Researcher: An arginine stands out on one helix of the target, a tetratricopeptide repeat protein from Nitrospira sp., where a nanobody meets it. Numbering runs sequentially along each chain.

The target is: MTIKNGDAPDNISCVNRLTIQDCLERLRQLTDTLALCPTDIITRCELAALLERLGQHEEALANWNAALSSQPNNLMAREGSARCRQWMGRSLQFPS

The starting nanobody is: QVQLQESGGGLVQPGGSLRLSCAASGSTSSIFLMGWYRQPPGKQREWVATIFSTGSEGYADSVKGRFAISRDNAKNTVYLQMNDLKPEDTAVYYCNAITASGTSWGQGTQVTVSS

What surrounds that arginine?

Modeller: All structures and binding effects here are computed, not measured. The target's Arg28 lies against the binder's Tyr37, Ile98 and Thr103. Nearby, the binder's Trp47 covers the target's Ile20, Gln21 and Leu24, while CDR2 reaches the target's Gln56 and Glu59.

Researcher: Is changing the binder's Phe52 to Leu, in CDR2, an improvement or a regression?

Modeller: A predicted regression. Phe52 rests against the target's Gln56, and with leucine no reliable pose emerges. The broad, flat ring probably offers a surface that leucine cannot match.

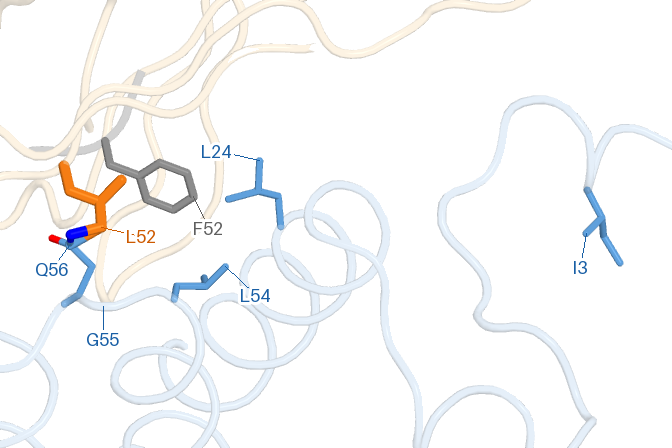
Phe52 to Leu near the target's Leu54 and Gln56, with the old side chain gray, the new one orange and target residues blue. Throughout, dashed lines are the polar contacts of just the one model drawn; only those that persist from model to model count as bonds in the text.

Researcher: If we swap Ile98 to Val in CDR3, does the binder hold on differently?

Modeller: Yes, its predicted hold weakens. Ile98 touches the target's Leu27, Arg28 and Thr31, whereas the variant cannot be placed with confidence. Valine, a carbon shorter, may not reach that helix well.

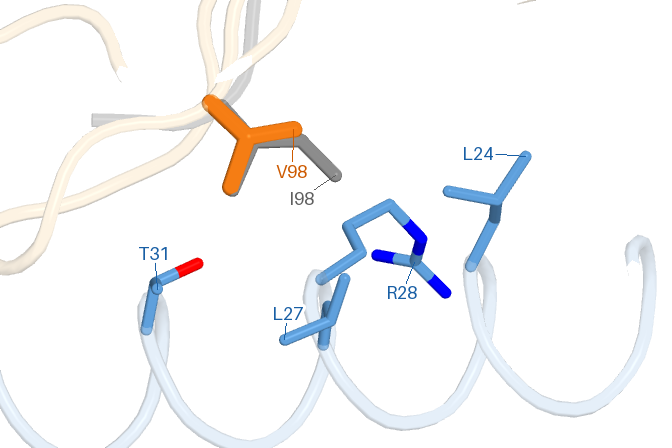
Ile98 to Val beside the target's Leu27, Arg28 and Thr31.

Researcher: Is binding better after Leu33 to Ile, Phe52 to Asn and Gly102 to Leu?

Modeller: No, it is predicted to be worse, and the pose is uncertain. In the starting design, Leu33 in CDR1 grazes the target's Leu24 and Leu27, and Gly102 in CDR3 skims its Thr31, Asp32 and Ala35. Removing the Phe52 ring again is a plausible cause, but the changes cannot be separated.

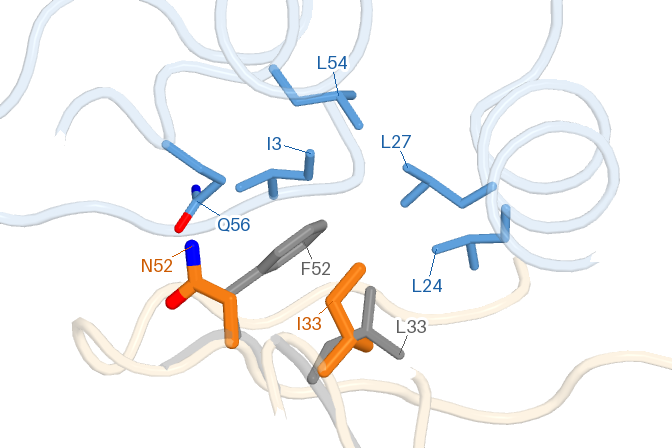
Phe52 to Asn and Leu33 to Ile, laid onto the earlier pose, near the target's Leu24, Leu27 and Gln56.

Researcher: Do Ser53 to Arg, Gly58 to Val and Thr99 to Met make a better binder?

Modeller: Yes, by prediction, and this becomes the best design so far. In CDR2, Arg53 replaces serine's hydrogen bond to the target's Glu59 with a salt bridge, and Val58 meets the target's Ile20, where glycine only brushed Thr2 and Ile3. Met99 in CDR3, like threonine, hardly touches the target's Thr31. Phe52 also gains the target's Leu54, though Tyr37 loses its hydrogen bond to Arg28. Charge pairing and added nonpolar contact could both contribute.

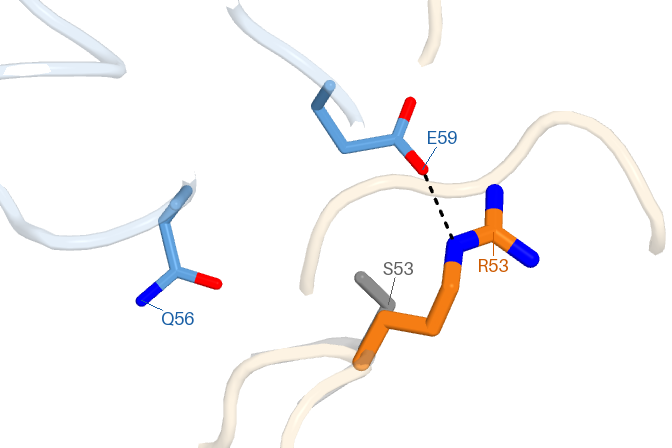
Ser53 to Arg beside the target's Gln56 and Glu59.

Researcher: On that design, would Phe52 to Met, Arg53 to Pro and Thr103 to Ile help or hurt?

Modeller: They are expected to hurt badly, leaving no trustworthy pose. The ring against the target's Leu54 and Gln56 goes, as do the charge paired with its Glu59 and the CDR3 hydroxyl near its Asp32. Proline also restricts the CDR2 backbone. Any of these might matter.

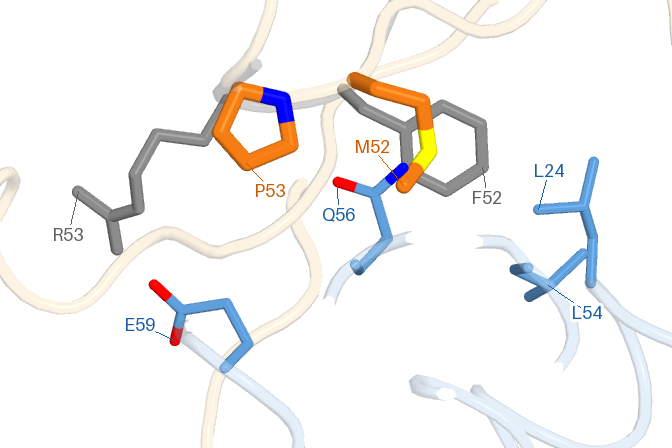
Phe52 to Met and Arg53 to Pro, laid onto the earlier pose, near the target's Leu54, Gln56 and Glu59.

Researcher: Ile98 to Val, Gly102 to Leu and Thr103 to Tyr: gain, loss or wash?

Modeller: A large predicted loss, with no dependable placement. Valine at 98 is already unfavorable alone. The other changes add bulk where Gly102 skims the target helix and Thr103 hydrogen-bonds to the target's Asp32, so crowding may compound the problem.

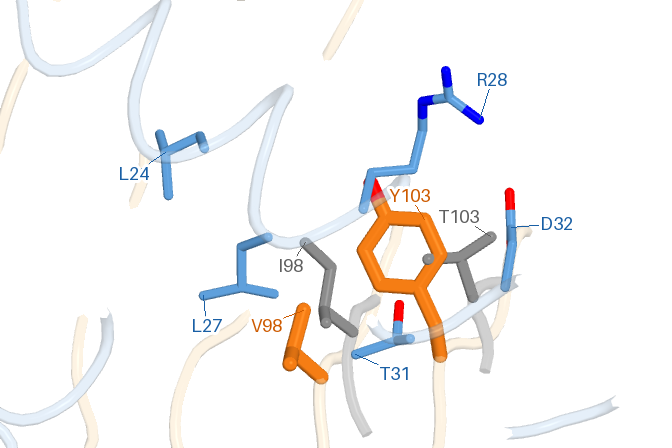
Thr103 to Tyr and Ile98 to Val by the target's Leu27, Arg28, Thr31 and Asp32.

Researcher: Is Ala100 to Pro, in CDR3, an improvement or a regression?

Modeller: A computed improvement, and it is carried forward. Alanine grazes the target's Thr31, proline grazes Thr31 and Ala35, and the binder's Phe52 loses touch with the target's Leu54. Those contacts do not explain the gain. Proline may steady the loop in a suitable shape.

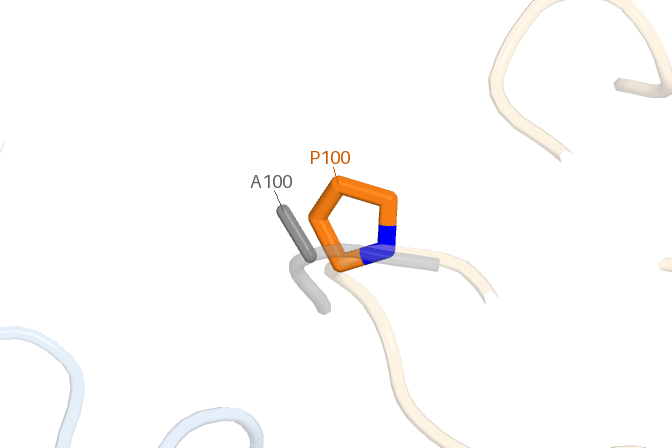
Ala100 to Pro, with no target residue close enough to be drawn.

Researcher: With Thr54 to Asn, Ile98 to Gln and Ser101 to Leu, does the hold change?

Modeller: Yes, it is modelled as firmer, making this the best design so far. Asn54 in CDR2 keeps threonine's hydrogen bond to the target's Gln56. Gln98 lies along the target's Leu27 and Arg28 and hydrogen-bonds to Thr31, which isoleucine could only lean against. Leu101 in CDR3 settles against the target's Leu34, where serine just brushed Ala35, and the binder's Phe32 regains Thr31. Both CDR3 changes look useful, but neither is isolated.

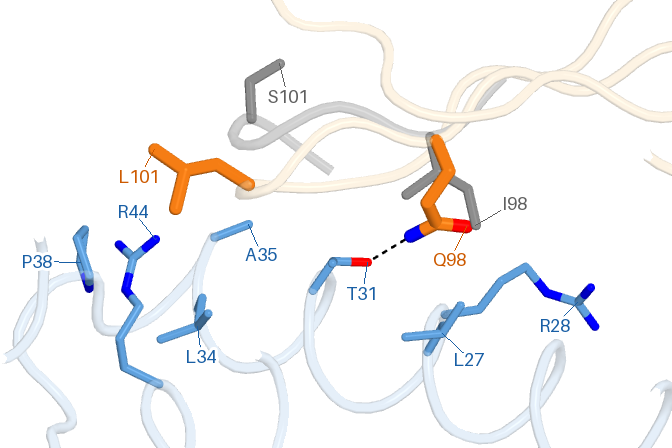
Ile98 to Gln and Ser101 to Leu along the target's Leu27, Arg28, Thr31 and Leu34.

Researcher: Is binding better after Asn54 to Lys, or not?

Modeller: It is predicted to be worse. Asparagine's hydrogen bond to the target's Gln56 disappears, and lysine makes only glancing contact with Gly55 and Gln56. A short polar side chain seems better placed for this target loop than a long, flexible one.

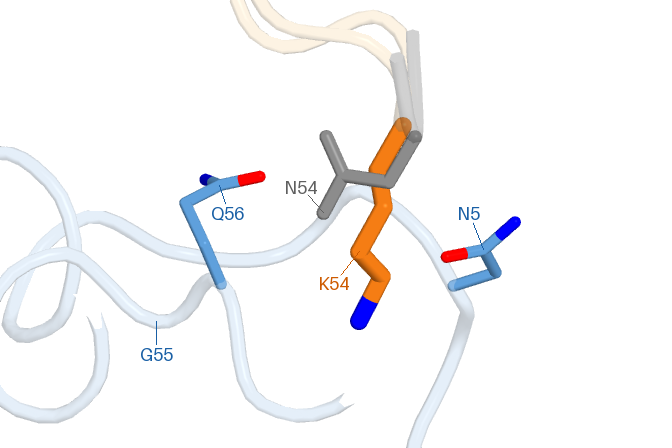
Asn54 to Lys near the target's Gly55 and Gln56.

Researcher: Is the Leu101 to Val variant a better binder than the best design so far?

Modeller: No, a poorer one in the predictions. Valine still touches the target's Leu34 and adds Ala35, so the contacts alone do not account for it. Leucine's longer reach may give a better fit.

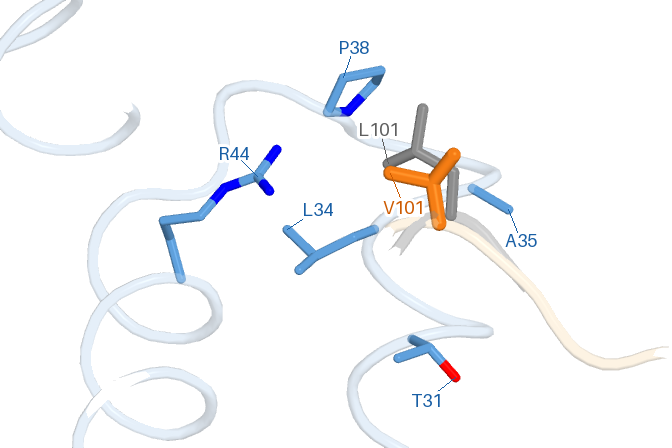
Leu101 to Val near the target's Leu34, Ala35 and Pro38.

Researcher: Would Thr103 to Gln help or hurt?

Modeller: It is expected to help, and it is kept. In this design threonine only rests against the target's Arg28, without its earlier bonds to Asp32. Glutamine keeps Arg28 and also lies against Asp32, hydrogen-bonding to it. Its longer side chain apparently brings an amide within reach of the carboxylate.

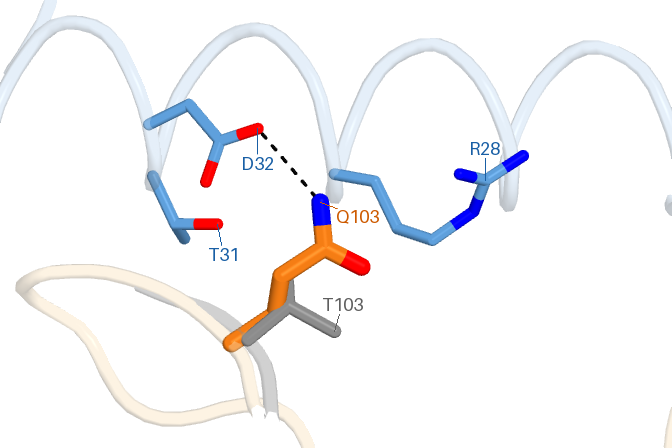
Thr103 to Gln beside the target's Arg28 and Asp32.

Researcher: Val58 to Ile, Pro100 to Ser and Gly102 to Thr: gain, loss or wash?

Modeller: A large computed loss, and the pose shifts. Ile58 only brushes the target's Ile20, which valine sat against. Ser100 keeps just Thr31 among proline's light target contacts, and Thr102 loses the backbone hydrogen bond that glycine now makes to Thr31. The binder's Phe32 trades Thr31 for Leu27 and its Leu101 gains Ala35, but its Thr50 leaves Leu24 and its Arg53 no longer nestles against Glu59. No single change can be blamed.

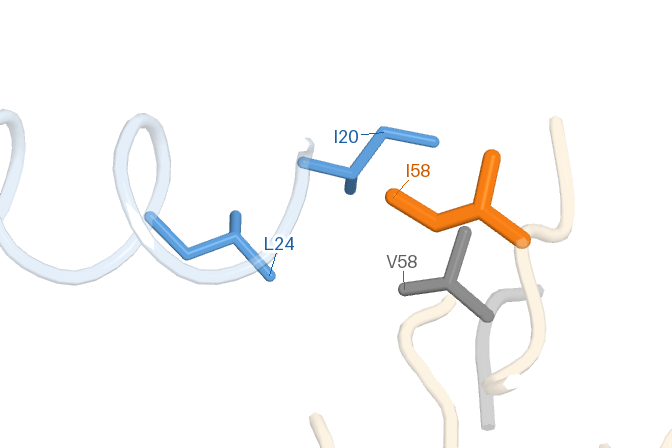
Val58 to Ile near the target's Ile20 and Leu24.

Researcher: Are Asn54 to Ser, Pro100 to Ala and Gln103 to Ser an improvement or a regression?

Modeller: A predicted regression. The serines preserve hydrogen bonding to the target's Gln56 and Asp32, but Ser103 lacks glutamine's snug contact with Asp32. Ala100 grazes less of the target than proline, and the binder's Tyr37 comes away from Arg28. Keeping hydrogen bonds seems insufficient here, and undoing the favorable proline may contribute.

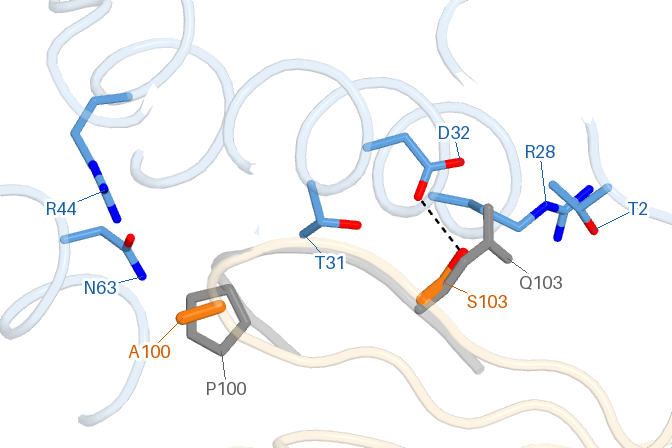
Gln103 to Ser and Pro100 to Ala near the target's Arg28, Thr31, Asp32 and Arg44.

Researcher: If we swap Met99 to Asp, does the binder hold on differently?

Modeller: Yes, its modelled hold is much weaker. Either residue scarcely touches the target's Thr31, but the binder's Phe32 loses Thr31 and its Tyr37 loses Arg28, including a hydrogen bond that had returned. The effect looks indirect, perhaps because a short, charged side chain unsettles CDR3.

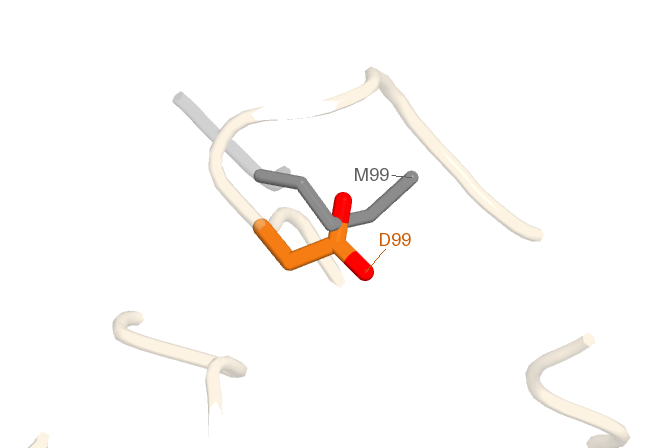
Met99 to Asp, with no target residue near enough to be drawn.

Researcher: Is binding better after Phe32 to Asp, in CDR1?

Modeller: No, it is computed to be worse. The ring spans the target's Thr31, Leu51 and Glu59, while aspartate keeps only Glu59 and puts two negative charges close together. Repulsion and lost nonpolar contact probably outweigh a new contact between the binder's Phe52 and the target's Leu24.

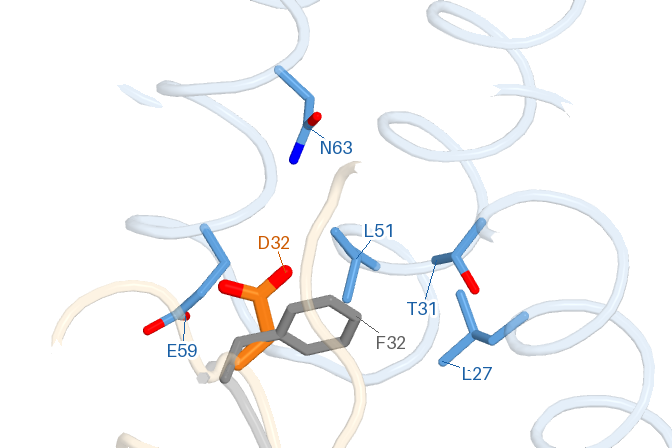
Phe32 to Asp near the target's Thr31, Leu51 and Glu59.

Researcher: Does Gly102 to His make a better binder?

Modeller: No, a poorer one is predicted. Glycine's backbone hydrogen bond to the target's Thr31 goes, and histidine finds no lasting contact. The binder's Phe32 slides from Thr31 to Leu27, Tyr37 leaves Arg28 and Arg53 fits less closely against Glu59, though Asn54 gains a bond to the target's Gly55 backbone. Having no side chain probably lets CDR3 approach the helix.

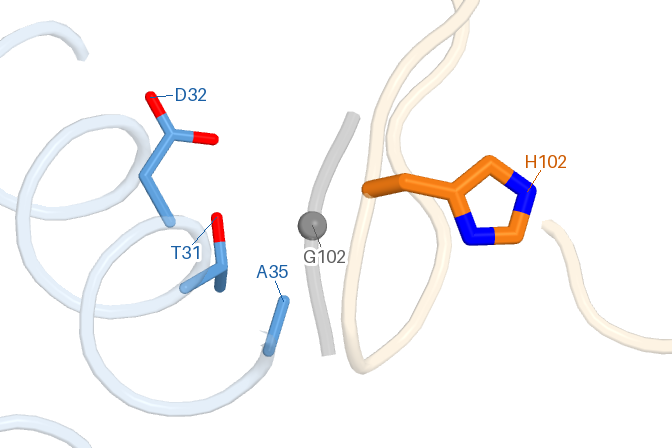
Gly102 to His by the target's Thr31, Asp32 and Ala35.

Researcher: Would Leu101 to Thr help or hurt?

Modeller: It is expected to hurt greatly. Leucine here lies against the target's Leu34 and Pro38, whereas threonine merely skims Thr31 and Ala35. The binder's Gly102 also loses its backbone bond, and its Tyr37 and Gln103 lose close contact with Arg28 and Asp32 respectively. With valine also worse, a long nonpolar side chain seems to anchor this loop.

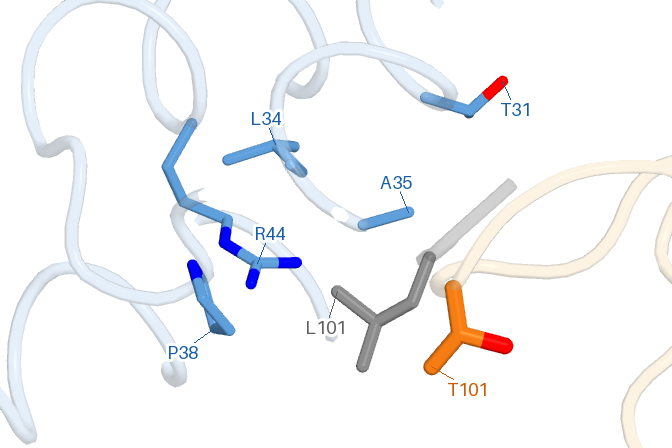
Leu101 to Thr near the target's Thr31, Leu34, Ala35 and Pro38.

Researcher: Which design is best overall?

Modeller: The one carrying Ser53 to Arg, Thr54 to Asn, Gly58 to Val, Ile98 to Gln, Thr99 to Met, Ala100 to Pro, Ser101 to Leu and Thr103 to Gln. It is predicted to bind far better than the start, with a confidently modelled interface.

Its sequence is: QVQLQESGGGLVQPGGSLRLSCAASGSTSSIFLMGWYRQPPGKQREWVATIFRNGSEVYADSVKGRFAISRDNAKNTVYLQMNDLKPEDTAVYYCNAQMPLGQSWGQGTQVTVSS

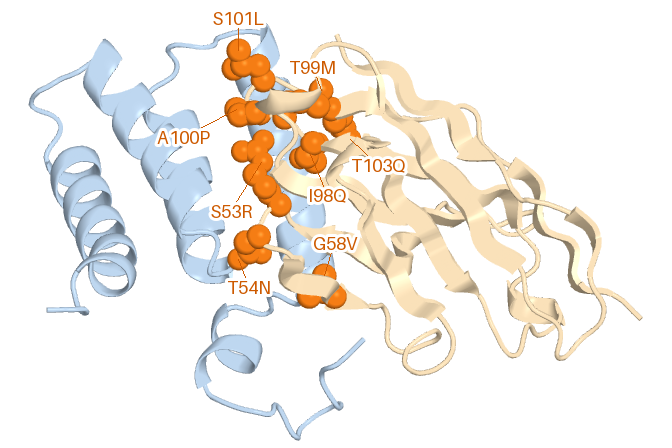
The whole final complex, with the target pale blue, the binder pale orange and side chains that differ from the start as orange spheres.

Researcher: So what does this target want from a binder?

Modeller: The predictions favor surrounding the target's Arg28 with the binder's Tyr37, Gln98, Gln103 and Trp105, with Gln103 also bonding to the target's Asp32. They favor binder rings at 32 and 52, leucine at 101 against the target's Leu34 and Pro38, proline at 100 and glycine at 102. The binder's Trp47, Thr50 and Val58 cover the target's nonpolar Ile20 and Leu24, while Arg53 pairs with its Glu59 and Asn54 bonds to its Gln56. Arg53, Asn54, Val58, Gln98 and Met99 arrive only in groups, so their individual value is less certain.

On the binder, the predictions argue against aspartate at 32 or 99, lysine at 54, losing the ring at 52, shortening 98 or 101, and adding bulk at 102.